A binder for this site on a bacterial cytotoxin has to cover nonpolar side chains while accommodating the charges among them. The surface runs from an N-terminal loop and strand onto helices, mixing leucine, isoleucine and methionine with lysine, arginine and aspartate.

The target sequence is: MSILRLKMSDETADLIRSLHPDIKRKIKAALQTVLSDPLSGKALKDELEGLQSFKVGKFRVIYKTTKDKGVIEVVTIGPRKTIYEETFRLLKRGKL

The starting nanobody is: EVQLVESGGGLVQAGGSLRLSCVASGITFGRFFAAWYRQPPGNERDWVATILIDFTFYADSVKGRFTVSRDNAKNTLYLQMNSLEPEDTATYYCWDNNNGIWGQGTLVTVSS

Structure prediction before any mutation:
């Protein structure tokens, strides 16, 4: 892969920056795994089809990969309890 | 007017070191996400290193030899390159994720 791109909103980046150092280290490891193997996350179903979820303790990293393999877009990151509702909200607003 | 300007390239012997700088003008670097790429002669542009928030990520070929860093006060992205090898010969580009722009590049030539 000659060019690897990671896309992320400023809001998502701010969220990661504010996390406790312990979870930030785990998020870093998760992003490294996803960048090396974009298919490593769990494929989501139904209204969220096309997105993947990578587990990081009680948090989830929601992302998608283009078919040309050049871009991984981190859609959102958040606690398991709320992440799918938030992702669905973003989808309904056309932000996905 | 928005641009990224790389500097610090040049000719260096194998085993040597260089420090590249990339200064943004007309914009602030995306607060959290910037990267270095390189294009070897006759080849595609390859990813080298990324700084994301306070995380750093490196291509396998440069791990342990290159260090990416950022000085937000100077609006500058750096790449410290140590233990240079002839295979590191390339034009090096910085990239700002937030604005989706590239610099013009700085040439690094590593001689054996």
């Amino acid at each position: 892969m000659s060019i690897l791109r990671l896309k992320m909103s400023d809001e998502t980046a701010d969220l990661i920056r504010s996390l406790h150092p312990d979870i930030k280290r785990k998020i870093k490891a998760a992003l490294q795994t996803v960048l090396s193997d974009p298919l490593s996350g769990k494929a989501l179903k139904d209204e969220l089809e096309g997105l993947q979820s990578f587990k990081v303790g009680k948090f989830r990293v929601i992302y998608k990969t283009t078919k040309d393999k050049g871009v991984i877009e981190v859609v959102t990151i958040g606690p398991r309890k709320t992440i799918y509702e938030e992702t669905f909200r973003l989808l309904k607003r056309g932000k996905l | 007017e928005v641009q990224l300007v790389e500097s610090g390239g040049g000719l260096v012997q194998a085993g040597g070191s260089l420090r590249l700088s990339c200064v943004a003008s007309g914009i602030t670097f995306g607060r959290f996400f910037a990267a270095w790429y390189r294009q070897p002669p006759g080849n595609e542009r390859d990813w080298v290193a990324t700084i994301l928030i306070d995380f750093t990520f490196y291509a396998d070929s440069v791990k342990g030899r290159f260090t990416v860093s950022r000085d937000n006060a100077k609006n500058t992205l750096y790449l410290q390159m140590n233990s240079l090898e002839p295979e590191d010969t390339a034009t090096y580009y910085c990239w700002d994720n937030n604005n989706g722009i590239w610099g013009q590049g700085t040439l690094v030539t590593v001689s054996s």

All structures and outcomes here are computed, and none has been confirmed by experiment. Numbering is sequential along each chain, with no antibody scheme. Every swap is made in the binder, on the best design so far, called the parent. At the start, the nanobody cannot be placed reliably on the target.

Trial 1, R31K, leaves predicted binding about the same, so the parent stays. This CDR1 swap trades one positive side chain for another, and neither version is placed well enough to read contacts.

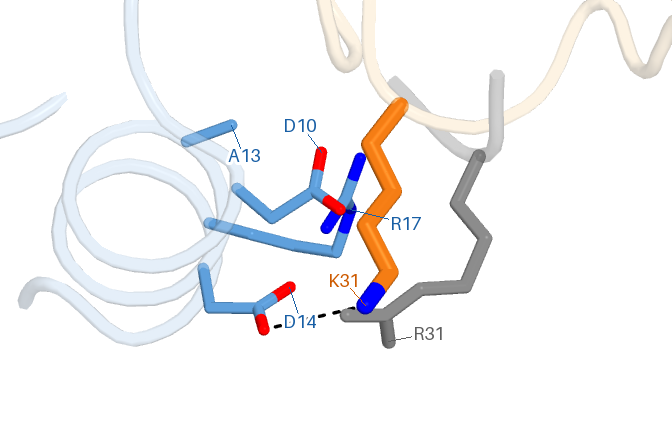
R31K, with the old side chain in gray, the new one in orange, and target Asp10, Ala13, Asp14 and Arg17 in blue. The close-ups each come from a single predicted structure, whose polar contacts are dashed; the text counts only contacts that most of the models share.

Trial 2, F33I/F55L, gives a better predicted binder and becomes the parent. A defined complex emerges: Ile33 in CDR1 rests against target Leu6, Lys7 and Met8, while Leu55 in CDR2 lies along target Lys24 and Lys28. Smaller aliphatic groups may fit where the rings did not, and lysine offers a hydrocarbon stem to lean on, but neither swap can be credited alone.

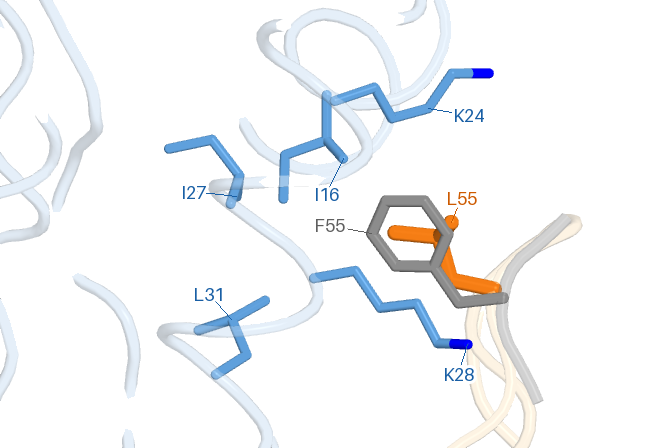
F55L beside target Ile16, Lys24, Ile27, Lys28 and Leu31.

Trial 3, L55Q/N97S, is a large predicted loss and is dropped. In the parent, Leu55 covers target Lys24 and Lys28, and Asn97 in CDR3 grazes target Leu6 and Lys7. The variant has no reliable placement. A polar amide may suit those lysine stems less than leucine does, though the pair leaves the cause open.

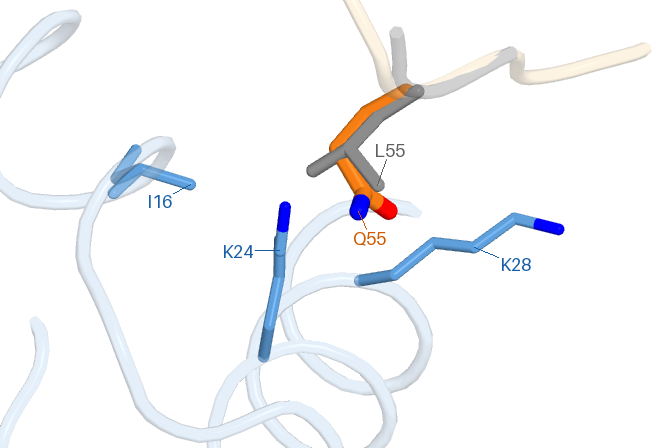
L55Q laid onto the parent's pose, near target Ile16, Lys24 and Lys28.

In trial 4, R31K/L52V makes a far poorer predicted binder. The parent's Arg31 forms a salt bridge with target Asp14, and its Leu52 meets target Met8. With both side chains shortened, the complex becomes uncertain, perhaps because two contacts weaken at once.

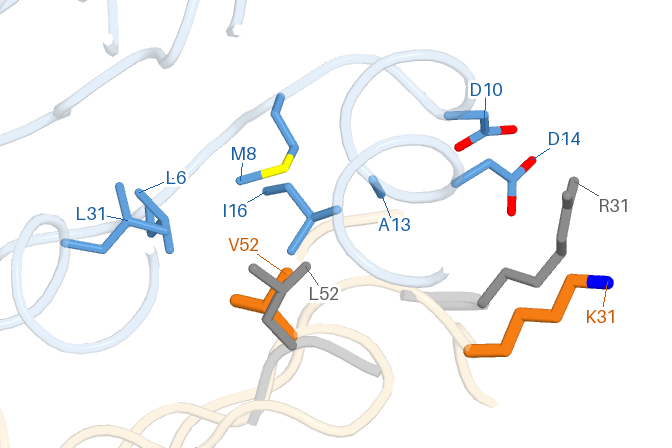
R31K/L52V overlaid on the parent's pose, with target residues including Met8 and Asp14.

Trial 5, F32N/F57Y, brings a predicted loss. Binder Phe32 had covered target Asp10 and Ala13, and binder Phe57 had sat among target Lys28, Leu31, Gln32 and Leu35. Both swaps add polarity where a ring was packing, which may be why the variant has no dependable position.

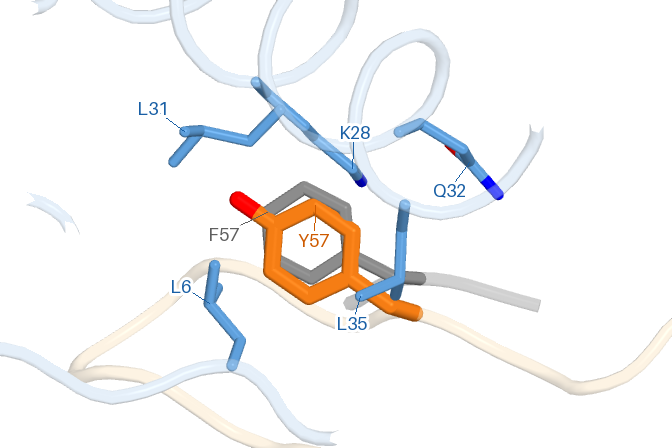
F57Y among target Leu6, Lys28, Leu31, Gln32 and Leu35.

With F32I/D54V, trial 6 shows a large predicted loss. The pair removes the ring over target Asp10 and Ala13, along with the salt bridge from binder Asp54 to target Lys24, and the placement is again unresolved. Valine cannot pair with a lysine's charge, but the changed shape at position 32 could matter as much.

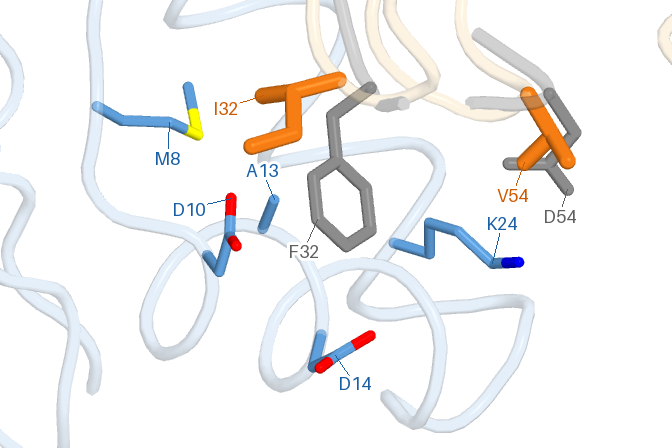
F32I/D54V laid onto the parent's pose, near target Asp10, Ala13 and Lys24.

Trial 7, I53V, is neutral in the prediction and is not kept. Binder Ile53 touches target Ala13 and Arg17, whereas valine, one carbon smaller, reaches only the arginine. Framework Tyr37 also loses its packing against target Leu4. Neither contact seems decisive here.

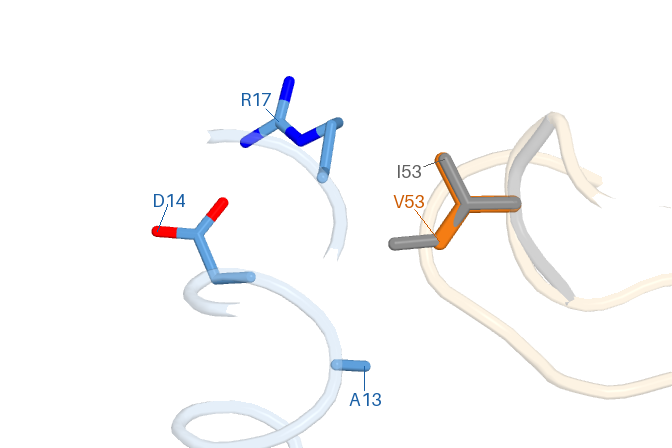
I53V next to target Ala13, Asp14 and Arg17.

Trial 8, R31V/Y58D, yields a much poorer predicted binder. Valine cannot keep the salt bridge to target Asp14, and no trustworthy complex remains. Binder Tyr58 had a backbone hydrogen bond to target Gln32, which aspartate could in principle retain, so the lost positive charge, the added negative one or the missing ring might be responsible.

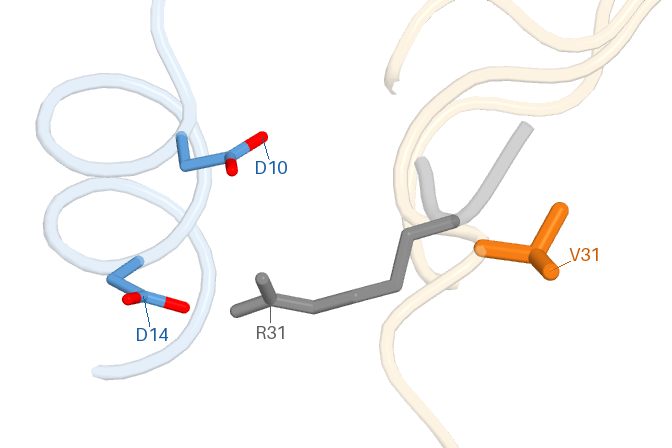
R31V with target Asp10 and Asp14.

Trial 9, G100D, is a predicted gain and is carried forward. Gly100 in CDR3 made no lasting contact, but aspartate forms salt bridges with target Arg5 and Lys7, and binder Trp95 now also leans on that lysine. Alternate residues of a strand point the same way, so these two positive side chains plausibly make a good site for a carboxylate.

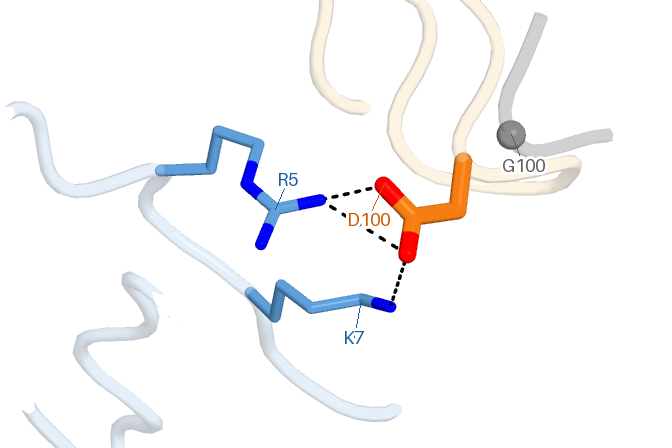
G100D beside target Arg5 and Lys7.

In trial 10, I53V/F57L produces a better predicted binder, the new parent. Binder Val53 holds both target Ala13 and Arg17. Binder Leu57 keeps target Lys28 and Gln32 but gives up Leu31 and Leu35, and binder Ile33 slips away from target Lys7. The earlier neutrality of I53V points toward position 57, although that was on another parent, and the thinner contacts do not explain the gain.

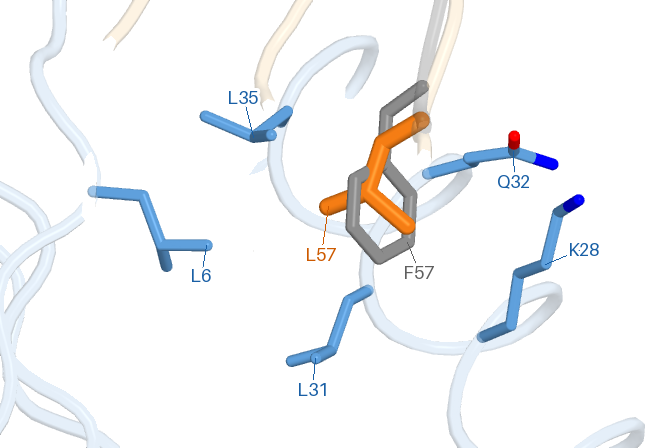
F57L among target Leu6, Lys28, Leu31, Gln32 and Leu35.

Trial 11, V53S, makes no real predicted difference, so valine stays. Serine loses target Ala13 and only brushes Arg17. Since isoleucine, valine and serine are all tolerated, packing at this position appears to contribute little.

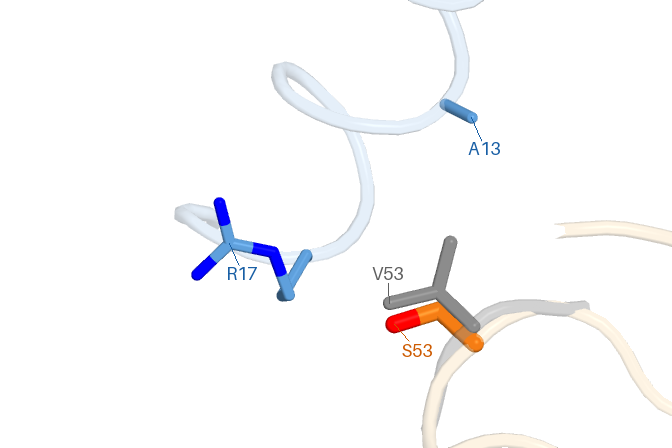
V53S near target Ala13 and Arg17.

Trial 12, L52S, causes a large predicted loss. Binder Leu52 had rested on target Met8, and with serine the nanobody can no longer be placed with confidence. This single swap suggests that, unlike its neighbour, position 52 needs nonpolar bulk against the methionine.

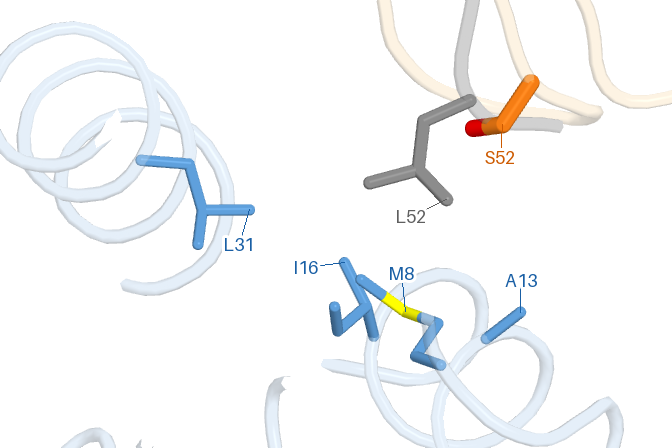
L52S overlaid on the parent's pose, with target Met8, Ala13, Ile16 and Leu31.

The design in trial 13, Y58A/N97Y, is a poorer predicted binder. Binder Ala58 retains the backbone hydrogen bond to target Gln32. Binder Tyr97 stays against target Lys7 and adds a hydrogen bond to the main chain of target Met8, while framework Tyr37 and Glu44 pick up target Leu4 and Met1, respectively. These added contacts do not account for the loss.

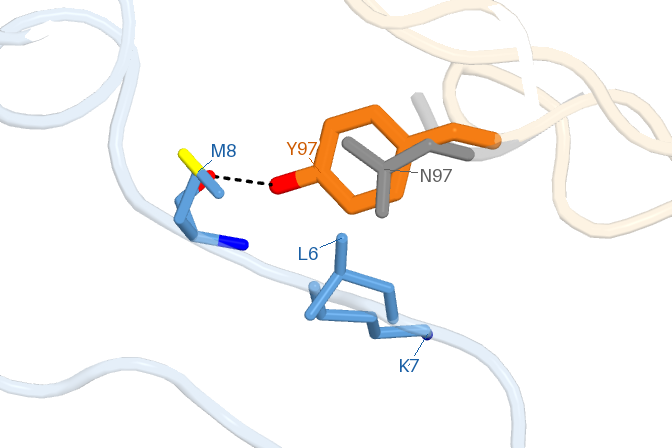
N97Y alongside target Leu6, Lys7 and Met8.

Trial 14, L52R/W95F, comes out as a large predicted loss. Arginine brings a long, charged side chain to where leucine met target Met8, and phenylalanine shrinks the ring that lay against target Arg5 and Lys7. The complex is no longer well defined. That fits a nonpolar requirement at position 52, though W95F may contribute.

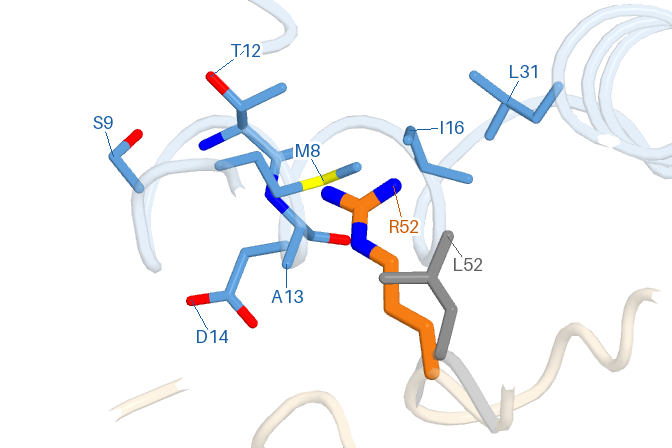
L52R laid onto the parent's pose, near target Met8, Ala13, Ile16 and Leu31.

Trial 15, N97S, gives a predicted gain and becomes the parent. Asparagine had pressed against target Lys7, while serine only skims Leu6 and Lys7. Framework Tyr37 gains target Leu4, and framework Glu44 gains target Met1. A smaller residue may let the target's N-terminal segment settle better, but the same framework contacts appeared in trial 13, so they cannot guarantee a gain. The result also casts suspicion on L55Q in trial 3.

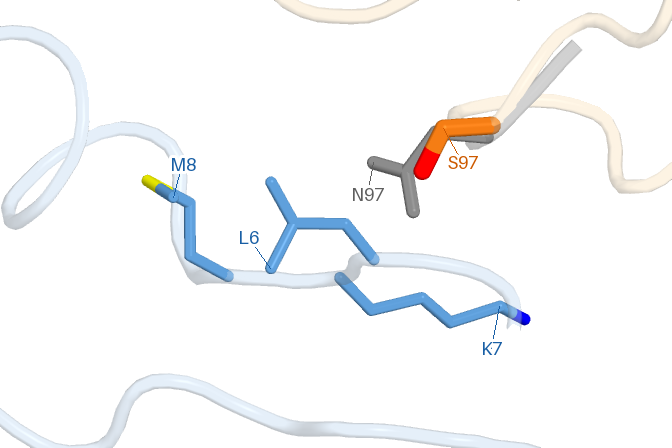
N97S alongside target Leu6, Lys7 and Met8.

In trial 16, L55D/T56W makes a far poorer predicted binder. Binder Asp55 still lies against target Lys28, and both it and binder Asp54 form new salt bridges to that lysine. However, position 55 no longer covers target Lys24, and binder Trp56 loses threonine's backbone hydrogen bond to target Lys28 without finding a steady partner. The added charge pairs apparently cannot make up for what is disturbed.

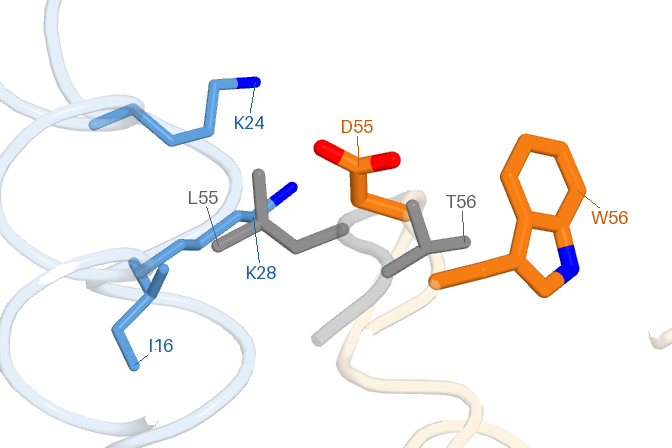
L55D/T56W with target Ile16, Lys24 and Lys28.

Trial 17, L52V/S97A, is predicted to bind about as well as the parent, which stays. Valine still meets target Met8, and alanine sits as lightly on target Leu6 and Lys7 as serine did. Binder Leu55 and Leu57 gain target Ile16 and Leu31, respectively. L52V was part of a large loss in trial 4, so its effect may depend on the surrounding sequence, or R31K may have been the burden there.

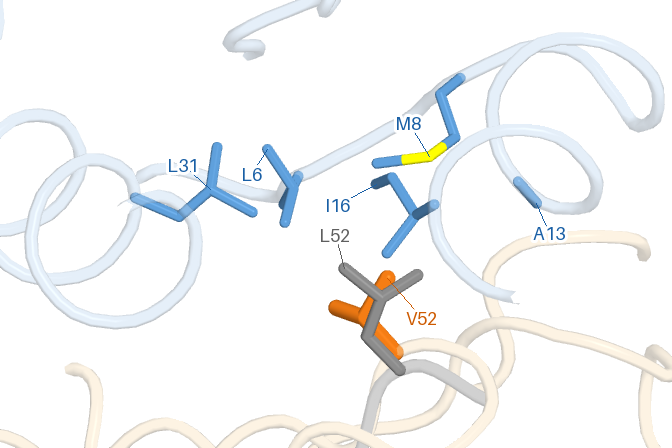
L52V among target Leu6, Met8, Ala13, Ile16 and Leu31.

Trial 18, L57I, is a large predicted loss. Isoleucine keeps target Lys28 and Gln32 and adds Leu31 and Leu35, so the contacts offer no explanation. One possibility is that branching next to the main chain strains this part of CDR2, where both neighbours make backbone hydrogen bonds to the target.

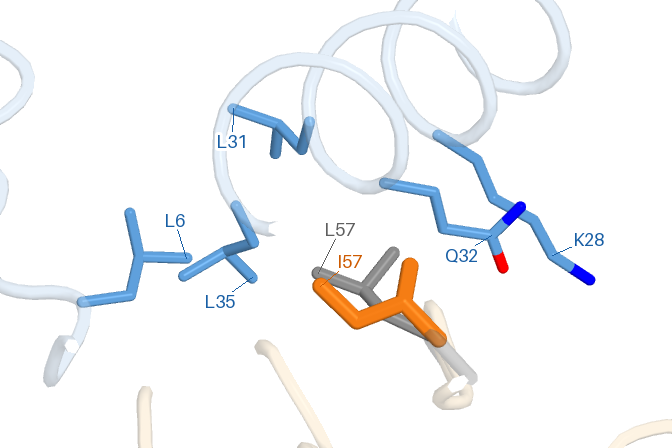
L57I beside target Leu6, Lys28, Leu31, Gln32 and Leu35.

With L57M, trial 19 gives a poorer predicted binder. Methionine touches target Lys28 and Gln32 just as leucine does, but framework Glu44 loses target Met1 and framework Trp47 loses target Gln32. The flexible side chain may shift the binder a little, at a cost that outweighs separating the like charges of binder Arg31 and target Arg17.

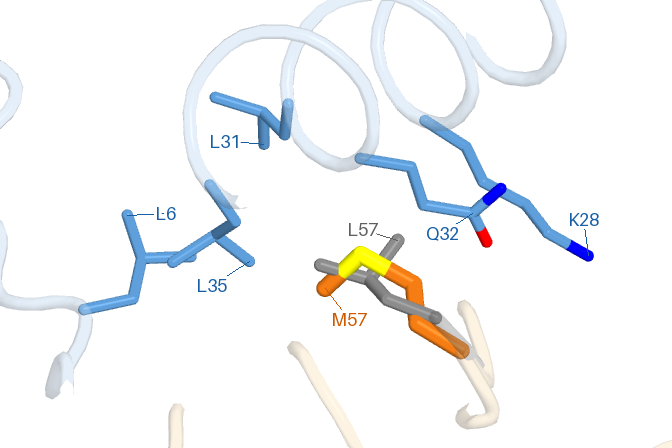
L57M near target Leu6, Lys28, Leu31, Gln32 and Leu35.

The best design overall comes from trial 15 and carries F33I/I53V/F55L/F57L/N97S/G100D. It is a far better predicted binder than the start, with a confidently modelled interface.

Its sequence is: EVQLVESGGGLVQAGGSLRLSCVASGITFGRFIAAWYRQPPGNERDWVATILVDLTLYADSVKGRFTVSRDNAKNTLYLQMNSLEPEDTATYYCWDSNNDIWGQGTLVTVSS

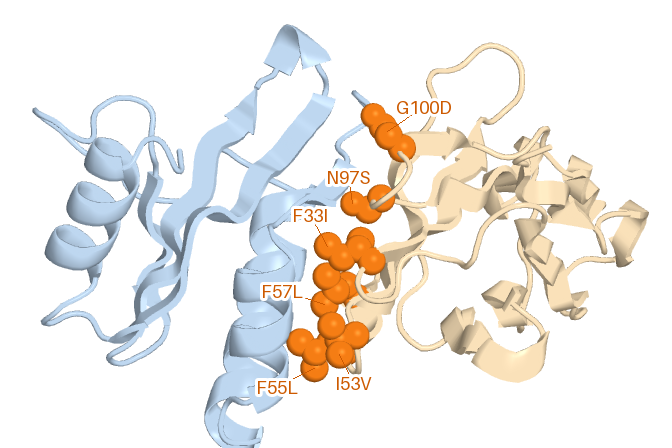
The final complex, with the target in pale blue, the binder in pale orange and the side chains that differ from the start as orange spheres.

Along the target's strand, the predictions favor a carboxylate at binder position 100 to pair with target Arg5 and Lys7, with binder Trp95 lying against the same pair. They prefer a small residue at 97, serine or perhaps alanine. Target Met8 is best met by aliphatic side chains: isoleucine at 33 and leucine, or in one setting valine, at 52. Framework Tyr37, Glu44, Arg45, Asp46 and Trp102 hold the target's N-terminal segment in the model, though none was varied.

On the helices, the predictions favor leucine at binder positions 55 and 57, against target Lys24, Lys28 and Gln32. The best design also keeps Phe32, the Asp54 salt bridge and the backbone hydrogen bonds of Thr56 and Tyr58, although these positions were changed only in paired swaps. Position 53 is forgiving. The swaps to avoid are polar or charged residues at 52, isoleucine or methionine at 57 and, less certainly, polar residues at 55 or bulk at 56. Across this site, the predictions favor side chains of suitable shape and well-placed charge over simply adding contacts.